The target was the bacterial RNA polymerase sigma factor SigS.

Target sequence: MVSSYSYDRARYGDREAREALVARLRPRMSKMAAHYARCTNENADDLLQEAWVGLLDALTNIDVSIGDPDQYLLKHARWRLLDAVKRWRRRRCELLEDEQVAALPSSMDWNDVQTDLSIRAFTGALKPTQQAVLKSLLRGMTWREAGDELGCSSANVAYHVKQIQRQYQEWSTAG

Starting binder: PSMEEKIRAATEVARRFRELAAISPEAGERYLEEAIEKLAKMNLTEEDRRAVELARSYINVGMPEKALFIVILLIFFMA

Modelled complex:
């Protein structure tokens, strides 16, 4: 763990301390933004910007004596990121053409939206190769055809299919 | 059913939908509605039932590609 006064230095704008904090957390912040970009279909750079704002805001109230400061900061970054998604969707409904908003409210209620988000979270957790396998199924490809396109063996495709099935079972029973 | 049988069934649904949709969008949607109703008659978990409802909603809003995705998930990955 980094010393408690390094968080205080970053909190008060010390350039070196702030740069060190950012560099240390950047990989986790980038992974968070990429993950939620896939789940929400929002721009990853916009999500990352919101996450950093949330992290820096949380830094002003950090108590390094309670728990893990990095986990505290990352938790608030995630909250800010998700809150931004909510604000952008609400604002798009208000500013978007009524077509997209009308289509959603008239035929998709809150439960449908929550189910869609849940399915997007499931598919977003899959490895890129596994997402490609799902795309191949949507195109009507057999797993042999999918393997040929992806440059891997039929046995490797079968492995990915089994992993997708396992994750789906977890999703399907999580409710 | 075996994993291979489920893959064939899911792949066939996707292929058939695309063939019918190329003829007319209504034919493709009708095919998906039939597939969805077959799934709806099965013993579904609560989450699978919600997915069926979502697939119906996607057809109603004119997004049959999203409905197809859900049908593929259900056919192949339901227990």
């Amino acid at each position: 763990m980094v010393s408690s006064y390094s968080y205080d230095r970053a909190r008060y704008g010390d350039r070196e301390a702030r740069e060190a904090l950012v560099a240390r957390l950047r990989p986790r912040m980038s992974k968070m933004a990429a993950h939620y970009a896939r789940c929400t279909n929002e721009n990853a750079d916009d999500l990352l910007q919101e996450a950093w704002v949330g992290l820096l805001d949380a830094l002003t109230n950090i108590d390094v004596s309670i728990g893990d400061p990095d986990q505290y900061l990352l938790k608030h970054a995630r909250w800010r990121l998700l809150d931004a998604v909510k604000r952008w969707r609400r604002r798009r409904c208000e500013l978007l053409e009524d077509e997209q908003v009308a289509a959603l409210p008239s035929s998709m209620d809150w439960n449908d939206v929550q189910t869609d988000l849940s399915i997007r979270a499931f598919t977003g957790a899959l490895k890129p190769t596994q997402q490609a396998v799902l795309k191949s199924l949507l195109r009507g490809m057999t797993w042999r055809e999918a393997g040929d396109e992806l440059g891997c063996s039929s046995a490797n495709v079968a492995y990915h299919v089994k992993q997708i099935q396992r994750q789906y079972q977890e999703w399907s029973t999580a409710g | 059913p075996s994993m291979e049988e489920k893959i064939r069934a899911a792949t066939e649904v996707a292929r058939r939908f695309r063939e019918l949709a190329a003829i007319s969008p209504e034919a493709g949607e009708r095919y998906l509605e039939e597939a969805i109703e077959k799934l709806a008659k099965m013993n579904l978990t609560e989450e699978d039932r919600r997915a069926v409802e979502l697939a119906r909603s996607y057809i109603n809003v004119g997004m049959p590609e999203k409905a197809l995705f859900i049908v593929i998930l259900l056919i192949f990955f339901m227990a």

All structures and binding outcomes described here were computed, not measured.

The first variant, M78A, left predicted binding about the same. Binder M78, in the C-terminal tail, only grazed target Y168 and Q169, and alanine still grazed Y168. A hydrogen bond from binder T11 to the backbone of target M141 disappeared at no apparent cost. The starting design remained the baseline.

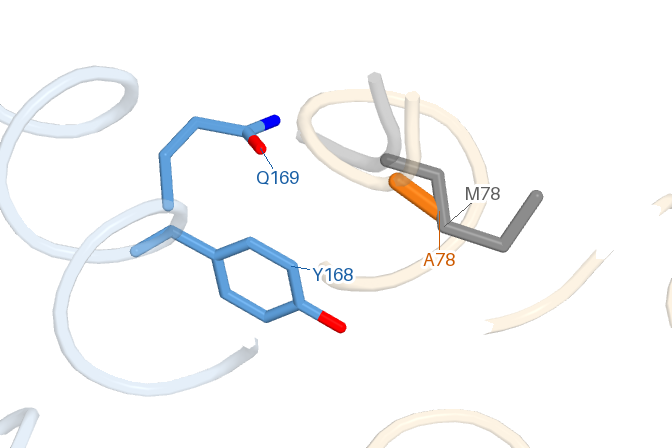
M78A beside target Y168 and Q169, with the old binder laid onto the new pose, the old side chain in gray, the new one in orange and target residues in blue. Dashes in these pictures mark polar contacts in a single prediction; a bond that most other predictions lack is treated as absent in the text.

R15K, in the binder's first helix, was also computed to be neutral. Arginine had hydrogen-bonded to the backbone of target G140, whereas lysine simply rested against that residue, and binder V61 picked up a contact with target P105. That hydrogen bond seemed dispensable, at least with the positive charge preserved. R15 stayed.

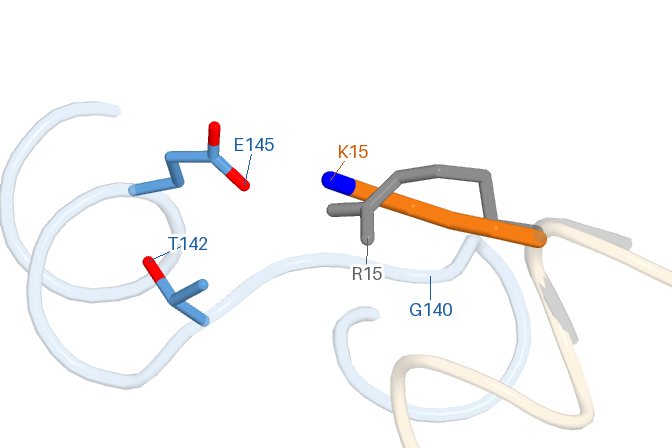
R15K with target G140, T142 and E145.

Y58D, in helix 3, was predicted to diminish binding sharply. The tyrosine had packed against target M108 and hydrogen-bonded to target D116. The variant could not be placed reliably, so its contacts are unknown, but aspartate would remove the ring and bring a negative charge toward D116, both plausible penalties.

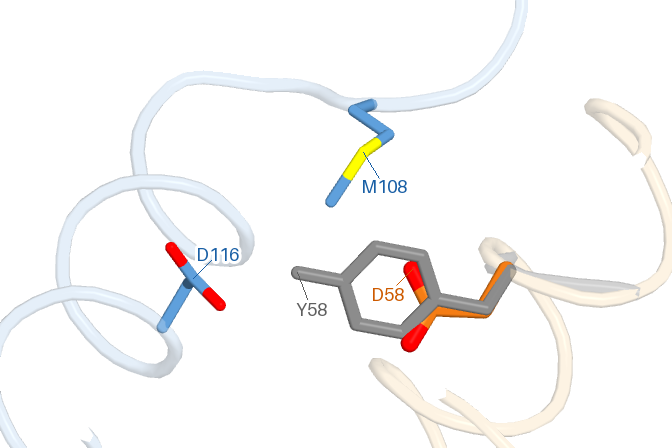
Y58D laid onto the earlier design's pose, with target M108 and D116.

With F69Q in helix 4, predicted binding was weaker. Phenylalanine had lain against target T123 and L138, and no dependable binding geometry emerged for the glutamine variant. A flexible, polar amide was probably a poor substitute for a ring on this largely nonpolar surface.

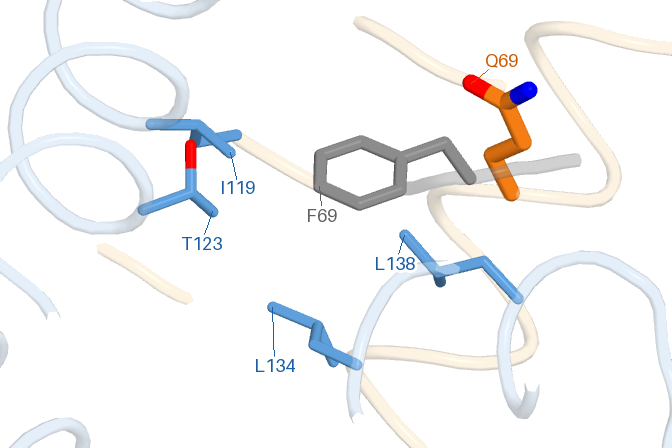
F69Q among target I119, T123, L134 and L138.

A79Y, at the binder's C-terminus, gave a predicted loss. Alanine had made only glancing contact with target Q169, and the variant's placement was uncertain. The larger side chain may have been hard to accommodate, though the contacts did not establish a cause.

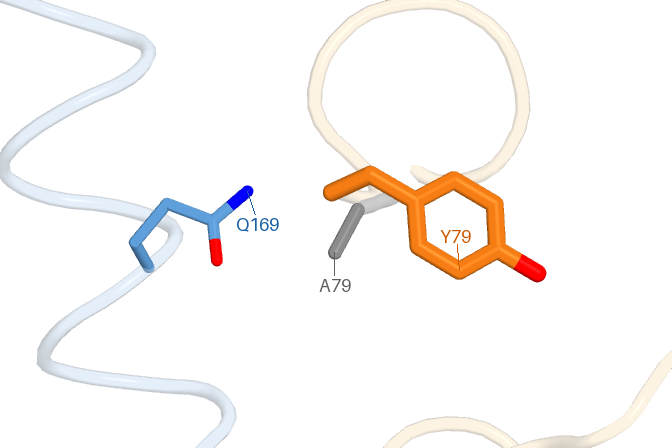
A79Y next to target Q169.

M3W, near the start of helix 1, was expected to leave affinity essentially unchanged. Methionine had touched target V161, while tryptophan lay against target W143, A158 and K162. Binder V61 also reached target P105. These new contacts brought no net benefit, and the substitution was not kept.

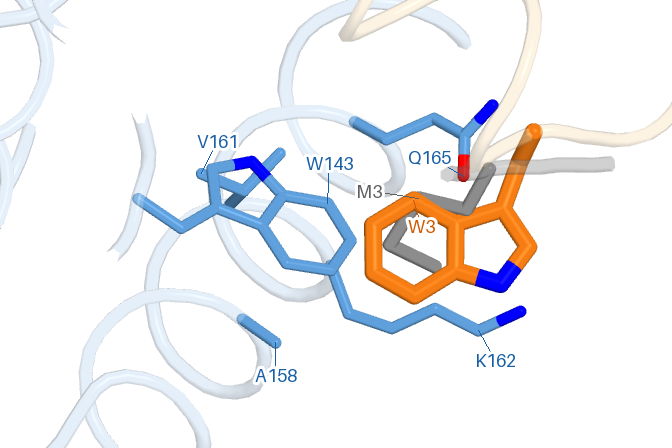
M3W with target W143, A158, V161, K162 and Q165, the old binder superimposed on the new pose.

E47K, in helix 3, produced a large predicted gain and became the baseline. Glutamate had packed against target W171 and S172. Lysine preserved that packing and added hydrogen bonds to the backbone of target W171 and A174. Backbone carbonyls at the end of a helix tend to welcome a positive donor and disfavor a carboxylate, which likely explained the gain. Elsewhere, binder V61 met target P105, and binder F76 lost touch with target V161.

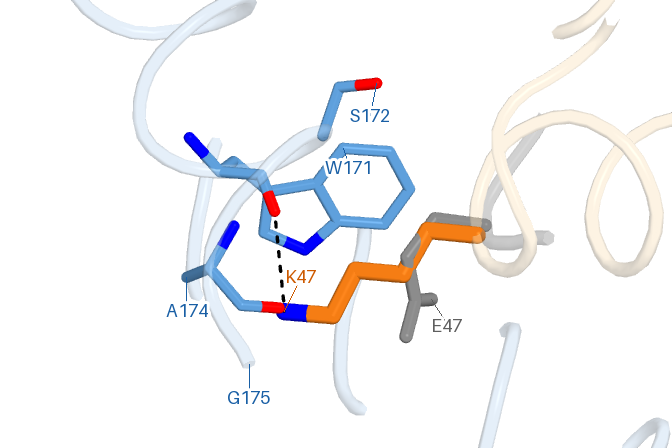
E47K with target W171, S172, A174 and G175.

K47S was computed to be unfavorable against this new baseline. Serine still contacted target W171 and S172, but a hydrogen bond to the S172 backbone replaced those to W171 and A174. A short, neutral donor apparently could not match the reach and charge of lysine.

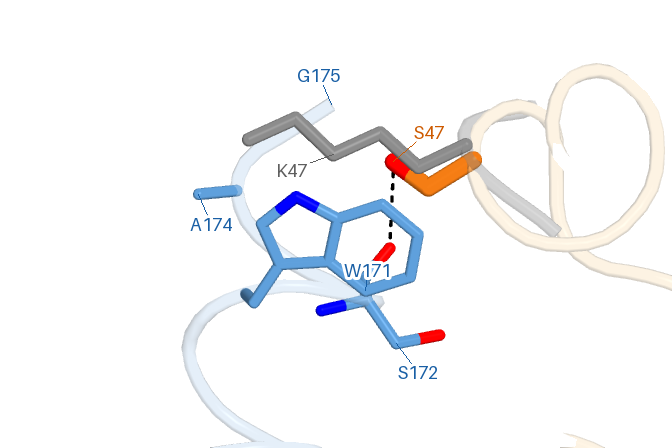
K47S beside target W171, S172, A174 and G175.

L54Y, in helix 3, was expected to reduce affinity greatly. Leucine had nestled against target D112, T115 and D116, and the tyrosine variant had no trustworthy docked arrangement. Although these neighbors were polar, the space between them may have suited a compact aliphatic group and been too tight for a phenol ring.

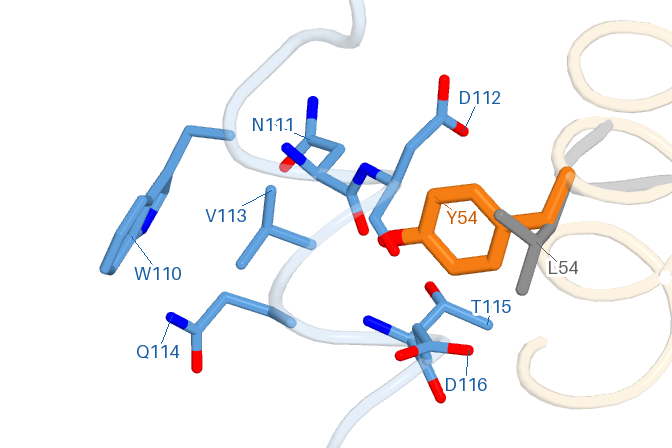
L54Y laid onto the earlier design's pose, with target residues W110 through D116.

For F77W, in helix 4, predicted binding was weaker. Phenylalanine had sat against target Q165 and Y168, whereas tryptophan contacted Y168 and Q169. Binder E4, T11 and F76 gained contacts with target W143, L137 and V161, respectively, while binder M3 lost W143. The bigger ring perhaps fitted this site less well, outweighing the additions elsewhere.

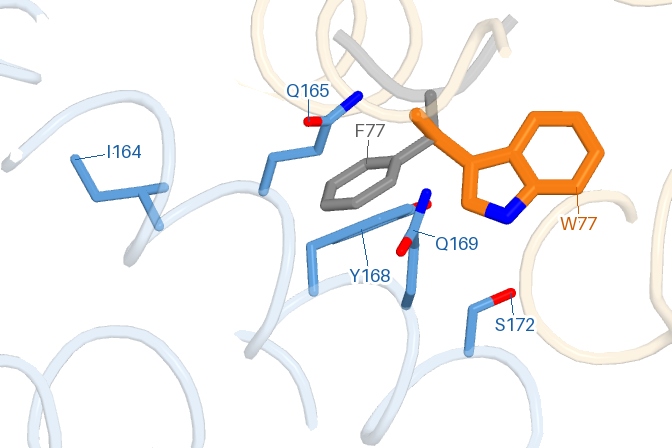
F77W with target I164, Q165, Y168, Q169 and S172.

Y58H was predicted to diminish binding. In the baseline, tyrosine lay against target L104 and M108 and hydrogen-bonded to target D116. Histidine only brushed D116, and binder V61 and M63 both came away from target P105. Together with Y58D, this suggested that the site needed tyrosine's combination of length, nonpolar surface and hydroxyl group.

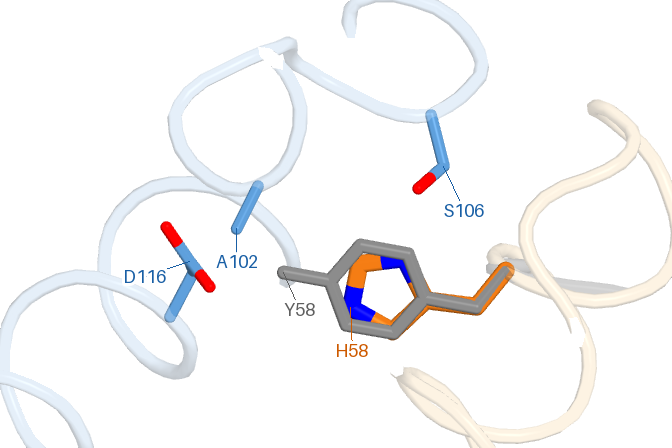
Y58H with target A102, S106 and D116, the old binder overlaid on the new pose.

K47F brought a large predicted loss. Phenylalanine spread across target T115, I119, Y168, W171 and S172, but its ring could not make lysine's hydrogen bonds to the target backbone. Binder T45 and D48 also lost their hydrogen bonds to target S172, and binder L73 left target L134. Broader packing seemingly did not pay for the disrupted polar network.

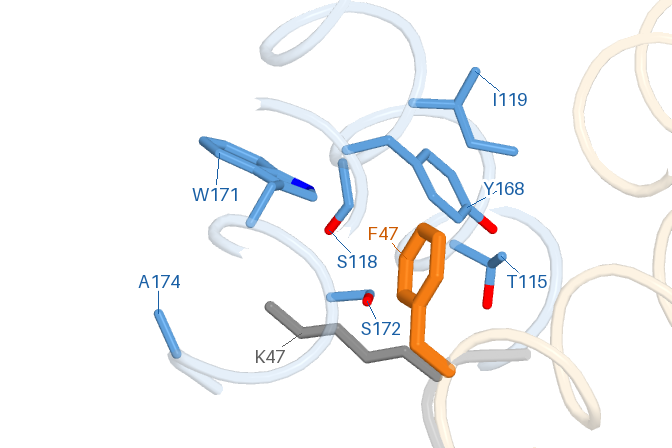
K47F among target T115, S118, I119, Y168, W171, S172 and A174.

F77L was computed to be unfavorable. Leucine kept the contacts with target Q165 and Y168 and added F122 and I164, while binder F76 gained target L134 and V161. The contacts alone did not explain the loss. Since tryptophan also fell short, the size and flat shape of phenylalanine may have mattered here.

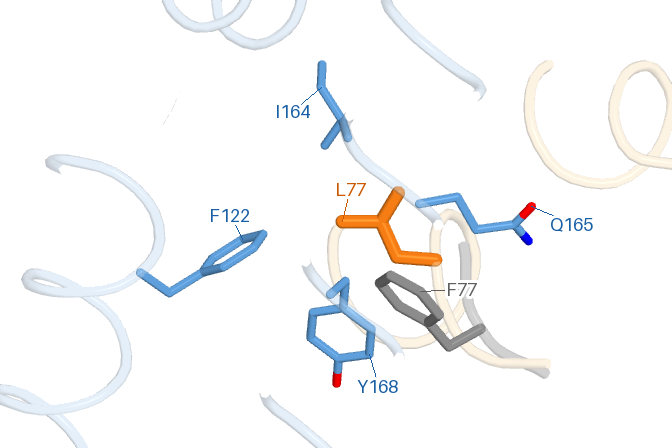
F77L with target F122, I164, Q165 and Y168, the old binder laid onto the new pose.

With L73F, in helix 4, predicted binding was much weaker. Leucine had rested on target L134, whereas phenylalanine met target F122 and Y168, and the binder shifted position. Binder T45 and D48 lost their hydrogen bonds to target S172, and binder Y58 lost target L104. Extra bulk at this spot probably pushed other parts of the interface out of register.

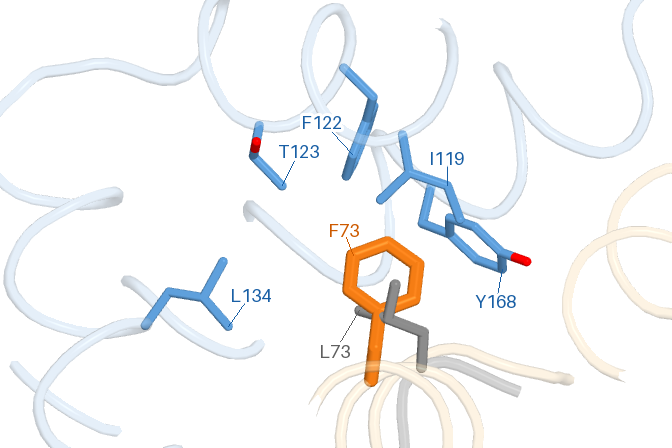
L73F among target I119, F122, T123, L134 and Y168.

F76K, one turn further along helix 4, was expected to reduce affinity. Both side chains touched target L137, but binder K47 lost its hydrogen bond to the backbone of target A174. Exchanging a ring for a charged group in mostly hydrophobic surroundings may also have carried a desolvation cost.

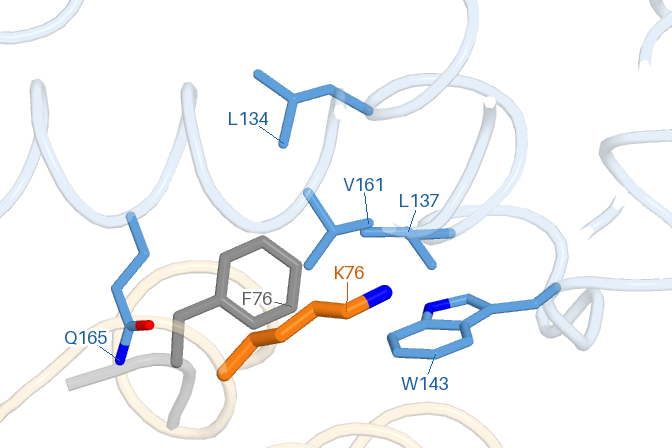
F76K with target L134, L137, W143, V161 and Q165.

F76Y was predicted to boost binding and joined E47K in the baseline. Tyrosine lay against target L137 just as phenylalanine had. Meanwhile, binder M3 and T11 lost contact with target Q165 and G140, respectively, and binder R18 lost its hydrogen bond to the backbone of target L138. These changes did not account for the gain, although the comparison with lysine suggested that a polar tip was acceptable if the ring stayed.

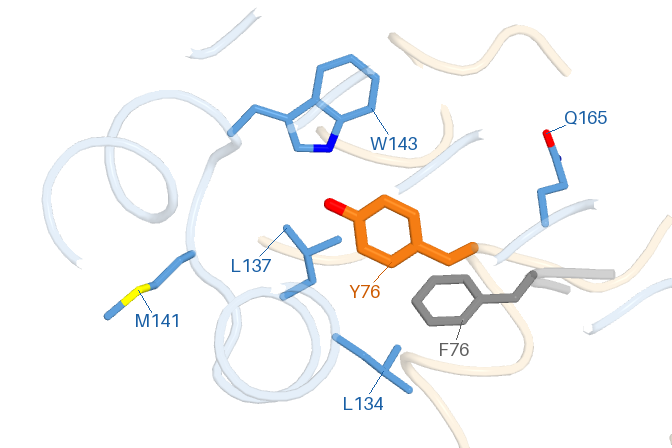
F76Y with target L134, L137, M141, W143 and Q165.

I7E, in helix 1, was expected to enhance affinity and was carried forward. Isoleucine had packed against target W143. Glutamate contacted both T142 and W143 and hydrogen-bonded to the W143 backbone, so the gain plausibly came from giving a backbone NH an acceptor. Binder R18 also gained a hydrogen bond to the backbone of target C39, while binder T45 lost its bond to target S172.

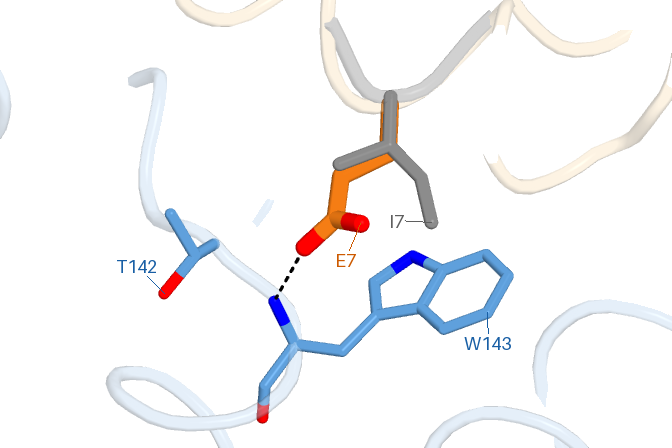
I7E with target T142 and W143, the old binder superimposed on the new pose.

The best design overall combined E47K, F76Y and I7E. Its predicted binding was much stronger than that of the start, and its interface was modelled with confidence.

Final binder: PSMEEKERAATEVARRFRELAAISPEAGERYLEEAIEKLAKMNLTEKDRRAVELARSYINVGMPEKALFIVILLIYFMA

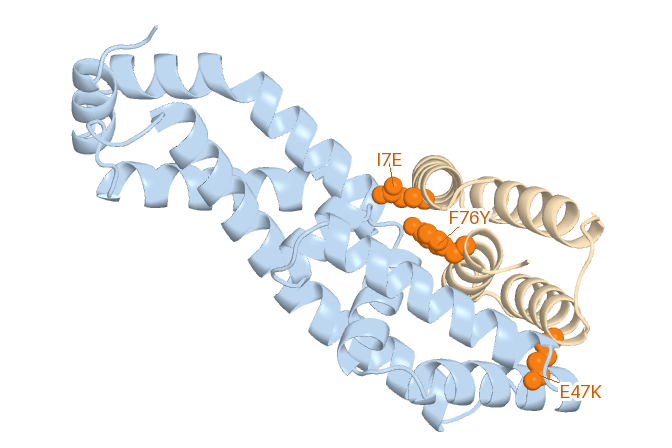
The final complex, with the target in pale blue, the binder in pale orange and the side chains from I7E, E47K and F76Y as orange spheres.

For this target, the predictions favored a hydrophobic face on binder helix 4. In the final model, binder F69, I72 and L73 covered target L138, while binder F77 lay against target L134, V161, I164, Q165 and Y168. Fit appeared to matter more than bulk: phenylalanine was preferred at 69 and 77, and leucine at 73. Position 76 did best with tyrosine, which in the final model touched target L137 and hydrogen-bonded to target W143. On helix 3, the predictions favored a compact leucine at 54 and a tyrosine at 58 that could both pack on target L104 and M108 and bond to D116.

Around that core, they favored side chains able to pair with the target's backbone: a long, positive donor at binder 47 for target W171 and A174, and an acceptor at binder 7 for target W143. The substitutions tried at binder 3, 15 and 78 made little predicted difference. The changes to avoid, by these predictions, were aromatic rings at 47, 54 and 73 and aspartate at 58 above all, followed by serine at 47, histidine at 58, glutamine at 69, lysine at 76, leucine or tryptophan at 77, and tyrosine at 79.